# A Three-Helix Minibinder for a Grass bHLH Protein

The covered surface had two parts: a long helix with a hydrophobic stripe flanked by charged residues, and a β-sheet with its adjoining loops. It belonged to a bHLH transcription factor ACT-like domain-containing protein from the grass family, Poaceae.

Target sequence: TDKISILGSTIQYVKQLEEKVKTLEEQNARRTSSESSTGPSGSAESVGGDSNSSVEVTIHENTVLLKICCESRSGVLVMIISKLESLGLSIINTSVLPFTNTYFSISITAKIGEGFSTTVELVNNLNMALRDFS

Starting binder, 77 residues: SNYLYAEIRKTARKIIRLLRKMQKLVKADDEEARKEIKKIMKKLTFLFMRLFMLLGGEEAKKVMRVFQKLDREFKNN

Computed backbone of the complex, before any changes:
């Protein structure tokens, strides 16, 4: 019964959130149709079937934003930072949130440096490193 | 900004679909349903993390707390 109750209330909350955002989206479209926000490049998408992690990359000018979700294991952040630097990125900022007892939500901002190749190569290398670490 | 709202809405719809699937599985009460629930909870974790990152601010905190309650209920054996 608690499982059925919590599922129902969660659905209700997410539906209310979706409807609220729909209203905001419609209001923004009317006011900001001429405003252009810098479009993200829609760069590499991670491929990771049944993995215990996910990696998303966005590039804006010379800056890379990484969003990583992975298991909360000791040393995983150090491994990620070391890997990113080896791939030609200079770390600007790192934010780690223990989203649950089991998973980290990690946000990293980095500058593209010498030796950086592509976002596809970045994501592939990082996914492999996360798999090997666990 | 407009693509951001669209991404939030897309993610929310995926969450709702999976939650409705879980409602059916909870009623089934068999081993295959329990295995599928575990798989769906993992997907929901990543989808809720995505919502959290897309929203920011106080709404993101609410999203996180809502999911943490859900997660606790399904992790108690």
């Amino acid at each position: 019964t608690d499982k059925i109750s919590i599922l129902g209330s969660t659905i209700q909350y997410v539906k209310q959130l979706e409807e609220k955002v729909k209203t905001l989206e419609e209001q923004n479209a009317r006011r900001t149709s001429s405003e252009s926000s810098t479009g993200p490049s829609g760069s590499a998408e991670s491929v990771g079937g049944d993995s215990n992690s996910s990696v998303e990359v966005t590039i804006h000018e010379n800056t890379v934003l990484l969003k990583i979700c992975c298991e909360s294991r000791s040393g995983v952040l150090v491994m990620i930072i070391s890997k990113l630097e080896s791939l030609g990125l200079s770390i600007i900022n790192t934010s780690v949130l223990p989203f649950t007892n089991t998973y980290f939500s990690i946000s990293i901002t980095a500058k593209i440096g010498e030796g950086f190749s592509t976002t596809v190569e970045l994501v592939n290398n990082l996914n492999m490193a996360l798999r090997d670490f666990s | 900004s407009n693509y951001l709202y669209a991404e939030i809405r897309k993610t929310a719809r995926k969450i709702i679909r999976l939650l409705r699937k879980m409602q059916k599985l909870v009623k089934a009460d068999d081993e295959e349903a329990r295995k599928e629930i575990k798989k769906i909870m993992k997907k929901l974790t990543f989808l809720f993390m995505r919502l959290f990152m897309l929203l920011g601010g106080e709404e993101a905190k609410k999203v996180m707390r809502v999911f943490q309650k859900l997660d606790r209920e399904f992790k108690n054996n």

The binder's first helix ran along the target's stripe of L7, I11, V14 and V21. Its second faced the sheet around target C69, F99 and Y103, and its third touched both regions. Nothing was made or assayed; all structures and binding effects were computed. Each mutant was built from the incumbent, the best design so far, and compared with it.

## 1. A6G and R20K

For the A6G/R20K mutant, predicted affinity held steady, and the starting design remained the incumbent. Binder position 6 only grazed target E25, with or without its methyl group. Lysine at binder position 20, like arginine, left a positive charge near target K15.

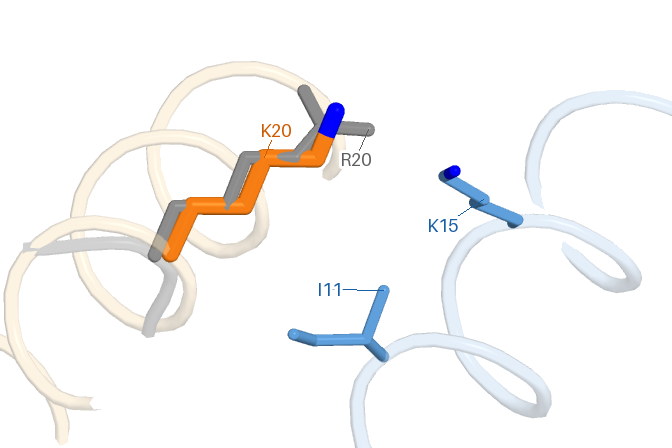
R20K near target I11 and K15, with the old side chain gray, the new one orange and target residues blue. Throughout, dashed lines are the polar contacts of just the one model drawn; the discussion ignores those that don't recur across predictions.

## 2. E59R, L70M and F74M

Judged against the incumbent, this mutant's modelled hold was neither firmer nor looser. Binder E59 had hydrogen-bonded to target Y13 and formed a salt bridge with target K20; arginine lost both and brought like charges together. The methionines preserved hydrophobic packing at the start of the target helix. The contacts did not explain why the charge reversal was tolerated.

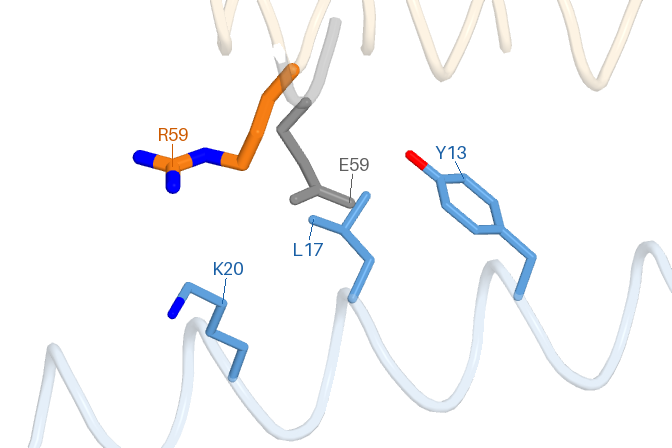
E59R with target Y13, L17 and K20.

## 3. N2R and I8L

N2R with I8L seemed, in the predictions, to leave affinity intact. Binder position 2 traded a glancing approach to target E25 and N28 for an equally faint one to E35 and S37. Leucine covered target V21 as its isomer had.

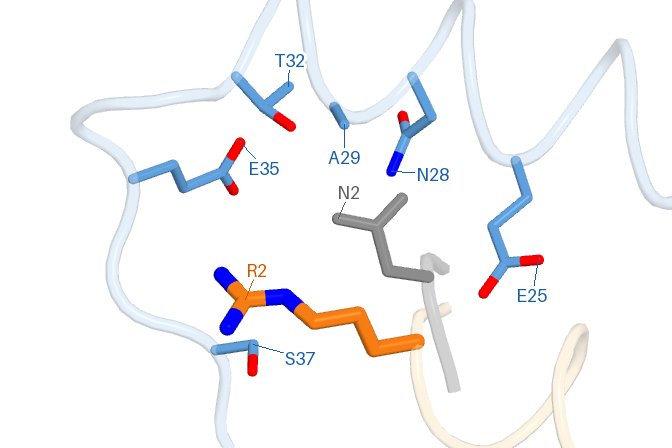
N2R with target E25, N28, E35 and S37.

## 4. N2E, Y3Q and K62M

Carrying N2E, Y3Q and K62M, the binder was expected to bind as before. Its position 2 stayed peripheral, and position 3 had no lasting contact as either residue. M62 lay against target Y13 as lysine had, suggesting that this contact relied on the hydrocarbon chain more than the charge.

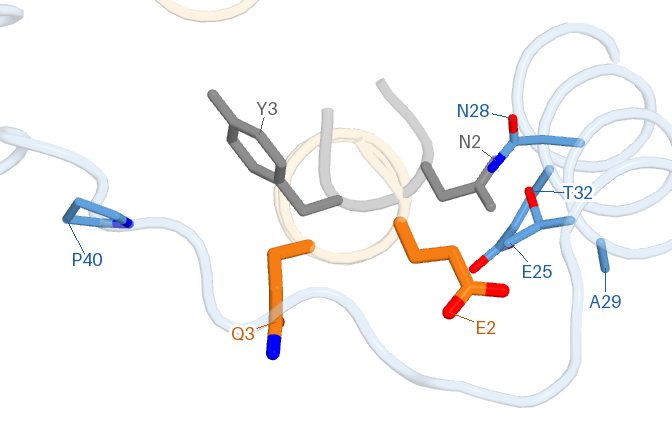
N2E and Y3Q with target E25, N28 and P40.

## 5. K42H, T45N and L55F

Predicted affinity after K42H, T45N and L55F stood level with the incumbent's. Histidine gave up the hydrogen bonds from binder K42 to the target's D50–N52 loop. Binder N45 gained one to target T100, and the larger F55 reached beyond target L17 to V21. Gains and losses may have cancelled.

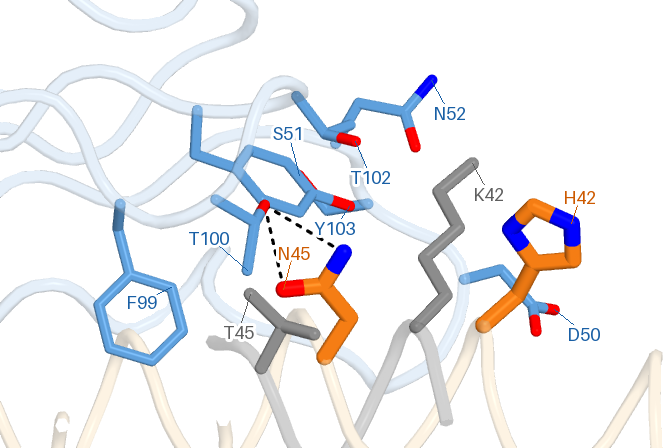
T45N and K42H with target D50, S51, N52, T100 and Y103.

## 6. R9Q, F46L and F52H

Under R9Q, F46L and F52H, computed binding was essentially unaffected. Glutamine replaced the salt bridges to target E18 and E25 with a hydrogen bond to E25, but also removed a positive charge beside target K22. Binder L46 kept only target Y103 from phenylalanine's broad footprint. Binder H52 left target L97, stayed on F99 and hydrogen-bonded to S105.

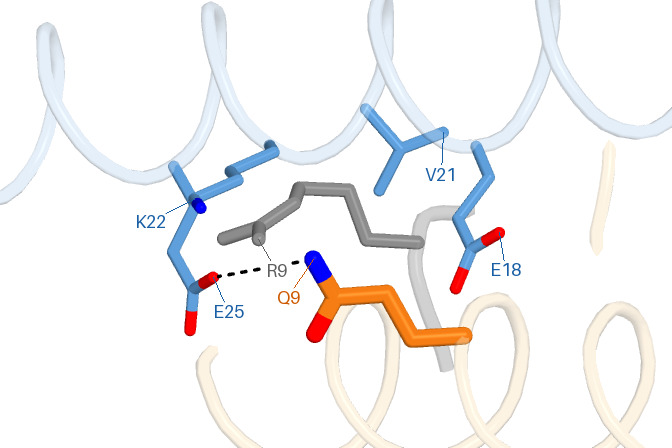
R9Q with target E18, V21, K22 and E25.

## 7. R20K, T45V and F46M

For the R20K/T45V/F46M mutant, predicted affinity improved, and it became the incumbent. Binder K20 remained near target K15. Valine replaced threonine's hydroxyl with a methyl group, plausibly a better partner for the ring of target Y103. Flexible M46 kept target N52, S53, S54 and Y103 while releasing C69, and binder M49 gained target S105.

R20K had already appeared in a neutral mutant, which hinted at the second helix as the source of the gain, but no substitution was isolated.

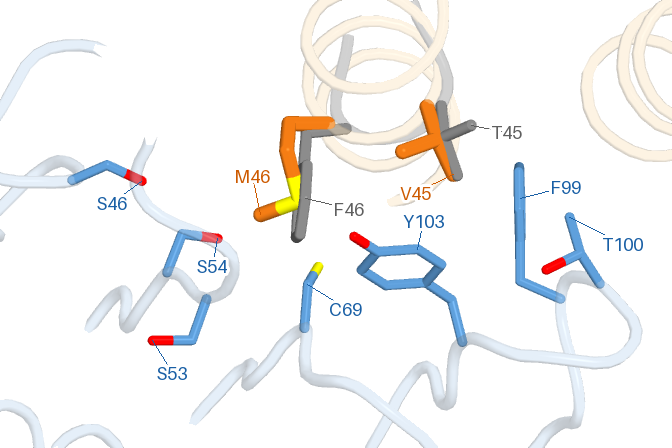
F46M and T45V with target S53, S54, C69 and Y103.

## 8. F52Y and K75E

Against the new incumbent, the F52Y/K75E mutant's predicted grip was no different, so neither substitution was kept. Tyrosine preserved the aromatic packing on target L97 and F99. Binder position 75 merely moved its hydrogen bond from target T102 to neighbouring N101.

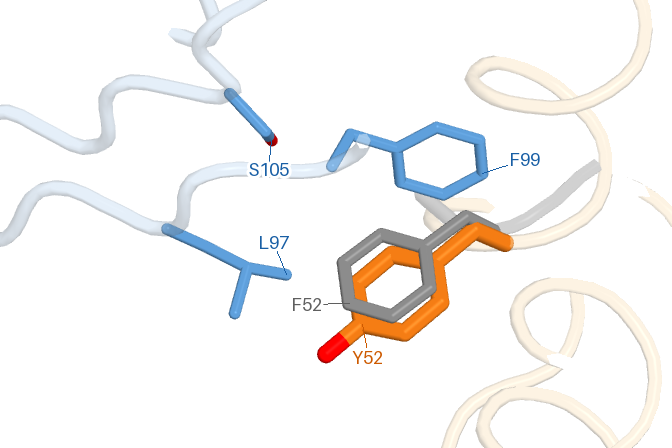
F52Y with target L97, F99 and S105.

## 9. I16V and L19H

I16V with L19H appeared to diminish modelled affinity sharply, and the pair was discarded. The shorter V16 still touched target V14 and K15. Histidine retained leucine's partners, target T10 and I11, and added L7, while binder Q23 lost target I11. A rigid, polar ring may have fitted the hydrophobic stripe poorly, though trimming binder I16 could also have contributed.

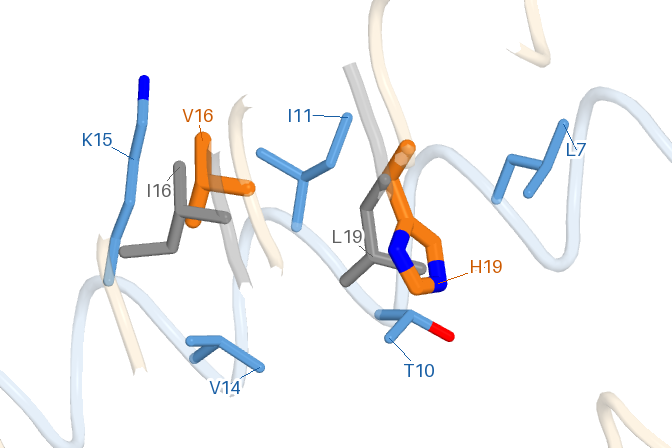
L19H and I16V with target L7, T10, I11, V14 and K15.

## 10. L51F, F52S and L70F

With L51F, F52S and L70F, the binder was predicted to engage the target as readily as before. Its F51 settled on target V14 and L17, where leucine had scarcely reached, perhaps compensating for serine's withdrawal from target L97 and F99. Binder F70 kept leucine's contacts with target I6 and L7.

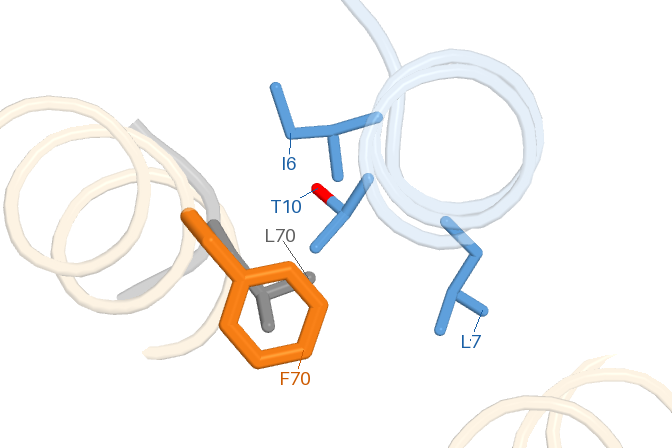
L70F with target I6, L7 and T10.

## 11. V45P, F52Y and E73A

Computed affinity after V45P, F52Y and E73A matched the incumbent's. Proline, despite its tendency to disturb helices, still rested on target Y103. Tyrosine here touched only target F99. Alanine kept target I6 but lost D2 and K3, suggesting that binder E73 contributed little at this edge.

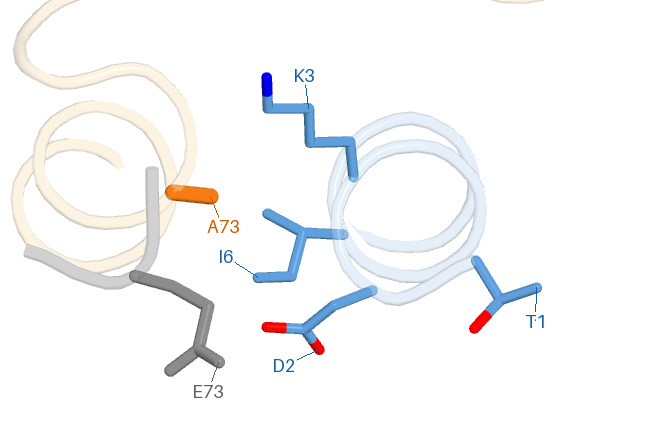
E73A with target D2, K3 and I6.

## 12. M22A, V45P and E73A

Under M22A, V45P and E73A, expected binding was again unchanged. Binder P45 and A73 met target Y103 and I6 as in the previous mutant. Even alanine at binder position 22 reached target L7, so a long side chain seemed unnecessary there, although neighbouring Q23 slipped off the target helix.

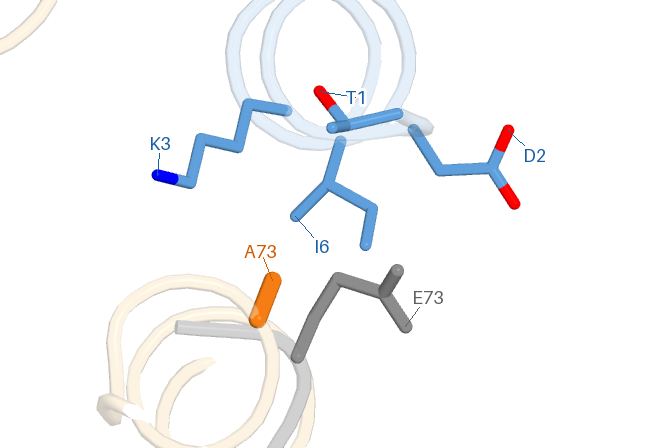
E73A beside target T1, D2, K3 and I6.

## 13. Y5F, R50M and E73L

For the Y5F/R50M/E73L mutant, affinity held steady in the predictions. Phenylalanine covered target V21, L24, E25 and N28 just as tyrosine had, implying that the hydroxyl was dispensable. Methionine forfeited the salt bridge to target E56 without evident cost, and leucine packed on target K3 and I6.

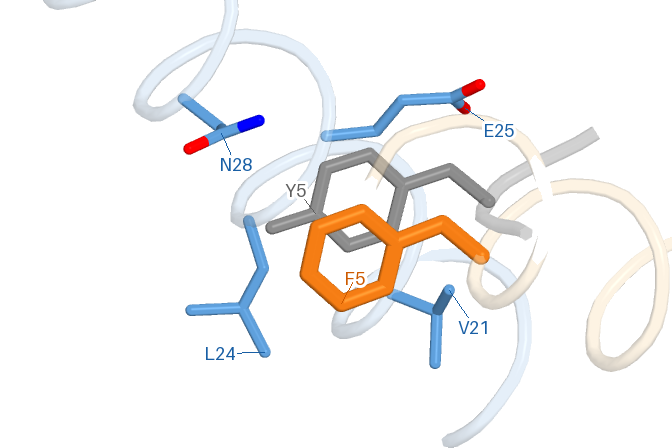
Y5F with target V21, L24, E25 and N28.

## 14. N2T, L19V and F74I

Beside the incumbent, this mutant's computed hold was no tighter and no weaker. Binder T2 remained marginal. V19 kept target I11 and exchanged T10 for L7, while binder I74 preserved the ring's contacts with target K3 and L7. Smaller aliphatic side chains apparently sufficed on this part of the stripe.

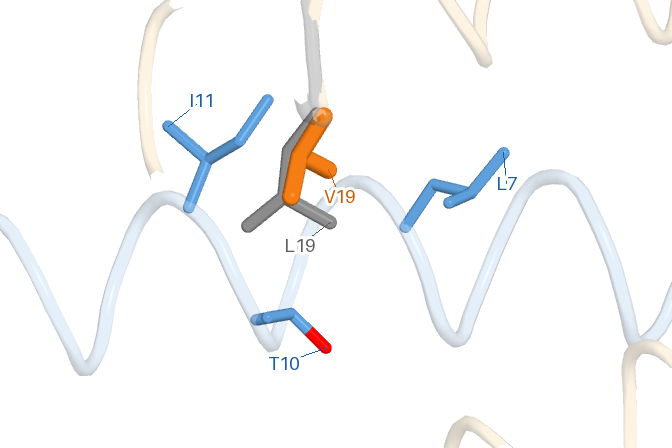
L19V with target L7, T10 and I11.

## 15. F52L, K62F and F74M

F52L, K62F and F74M together seemed to preserve predicted affinity. Leucine only brushed target L97 and F99, another sign that the ring at binder position 52 was replaceable. Binder F62 took over the packing on target Y13, and M74 that on target K3 and L7.

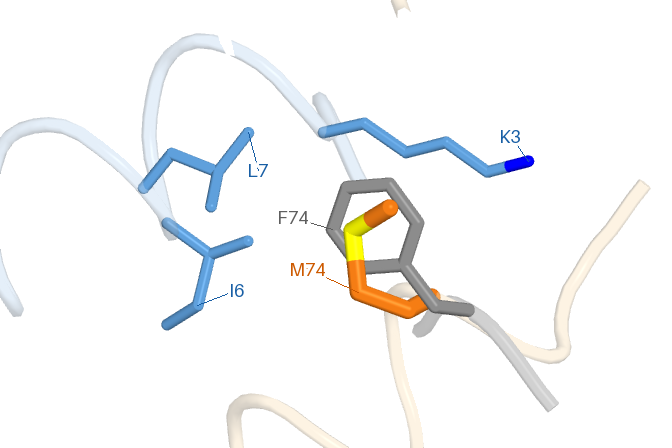
F74M with target K3, I6 and L7.

## 16. F52Y and M53W

Bearing F52Y and M53W, the binder was predicted to bind far more readily, and this mutant became the incumbent. Tyrosine kept target L97 and F99. Methionine had touched target K67 and C69; tryptophan extended that footprint to E56 and I68 and hydrogen-bonded to S105. An indole offers both a broad face to lay across strands and an NH donor.

Because F52Y had brought no gain in mutants 8 and 11, the tryptophan was the likelier cause, although it was never tried alone.

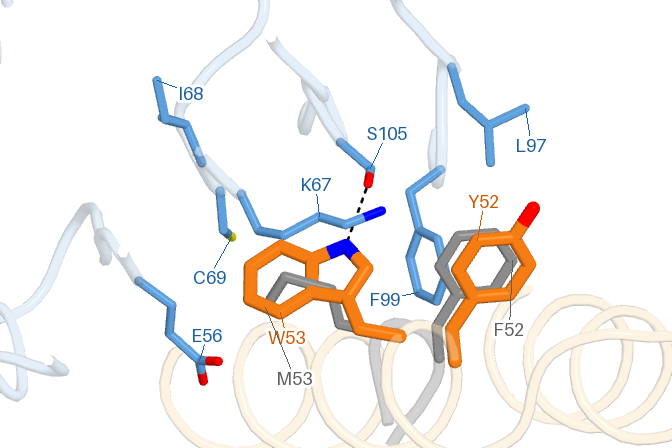
M53W and F52Y with target E56, K67, I68, C69, L97, F99 and S105.

## 17. M49F, V63W and F67I

Modelled affinity after M49F, V63W and F67I fell far below the incumbent's, and the mutant was dropped. Binder F49 spread onto target K67 and I68, already covered by binder W53. W63 reached past target Y13 to V14 and L17, while the smaller I67 still touched target F99 and T100. Further away, binder R9 and A12 lost their contacts with target E18. The added bulk may have shifted the binder's seating, but losing the F67 ring was another possible cause.

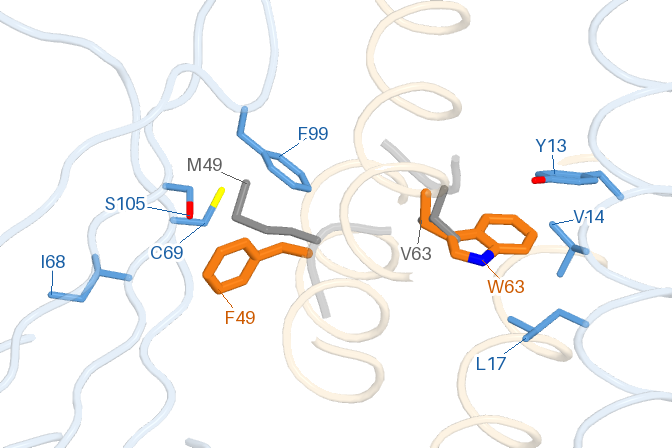
M49F and V63W with target Y13, V14, L17, I68, C69 and F99.

## 18. N2L, L19Q and M49V

Under N2L, L19Q and M49V, predicted binding was unaffected, and the incumbent stayed. Leucine swapped a hydrogen bond to target N28 for packing on E25 and N28. Valine kept target C69 and F99 but lost F104 and S105. Glutamine touched target L7, T10 and I11, as histidine had in mutant 9, so polarity alone at binder position 19 was unlikely to explain that earlier loss.

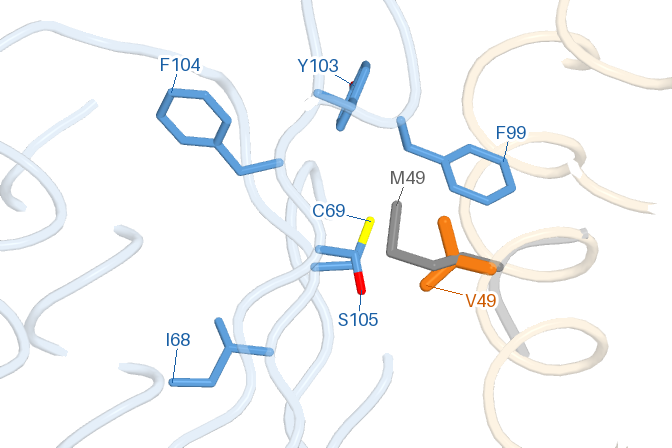
M49V with target C69, F99, F104 and S105.

## 19. Y52V, E59Y and F67Q

For the Y52V/E59Y/F67Q mutant, predicted affinity declined steeply, and it was rejected. Valine lost target L97 and F99. Tyrosine packed on target L17 and K20 but gave up glutamate's hydrogen bond to Y13. Glutamine retained target F99 without T100, and binder F48 also left F99. Earlier mutants had tolerated substitutions at binder positions 52 and 59, so suspicion fell on F67Q, or on the combined stripping of aromatic cover from target F99.

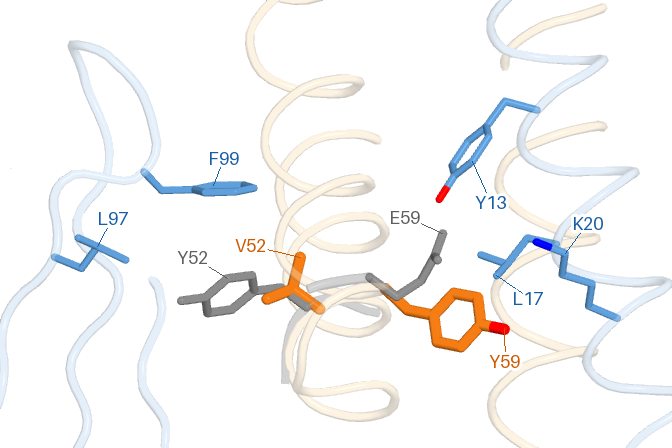
E59Y and Y52V with target Y13, L17, K20, L97 and F99.

## The resulting design and the target's preferences

Mutant 16 was the best overall, with a confidently modelled interface and predicted binding far better than the starting design's. It carried R20K, T45V, F46M, F52Y and M53W.

Final sequence: SNYLYAEIRKTARKIIRLLKKMQKLVKADDEEARKEIKKIMKKLVMLFMRLYWLLGGEEAKKVMRVFQKLDREFKNN

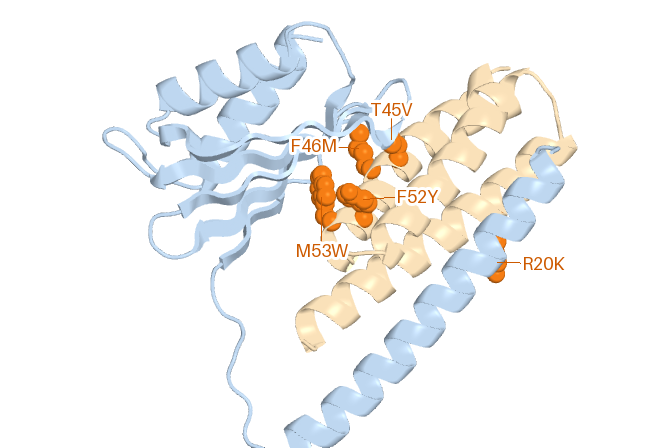
The final complex, with the target pale blue, the binder pale orange and side chains differing from the start as orange spheres.

On the sheet, the predictions favored tryptophan at binder position 53, spanning target E56 and K67–C69 and bonding to S105. They also favored valine at binder position 45 with methionine at 46, as part of a combined change. Target F99 was surrounded by binder V45, F48, M49, Y52, M64 and F67. Of these, F67 seemed prudent to keep, since both mutants that replaced it fared much worse, albeit with other substitutions present.

Along the target helix, the favored designs laid aliphatic residues at binder positions 8, 15, 16, 19, 63 and 70, with an aromatic ring at 5. Binder R9 and R13 paired with target E18, although the salt bridges from R9 proved replaceable. Binder positions 2, 62, 73 and 74 accepted varied side chains without predicted gain.

The combinations to avoid were histidine at binder position 19 with a shortened 16, large rings at 49 and 63 with a smaller 67, and simultaneous removal of the rings at 52 and 67. Overall, the predictions favored broad coverage of the sheet with close, uncrowded packing along the helix.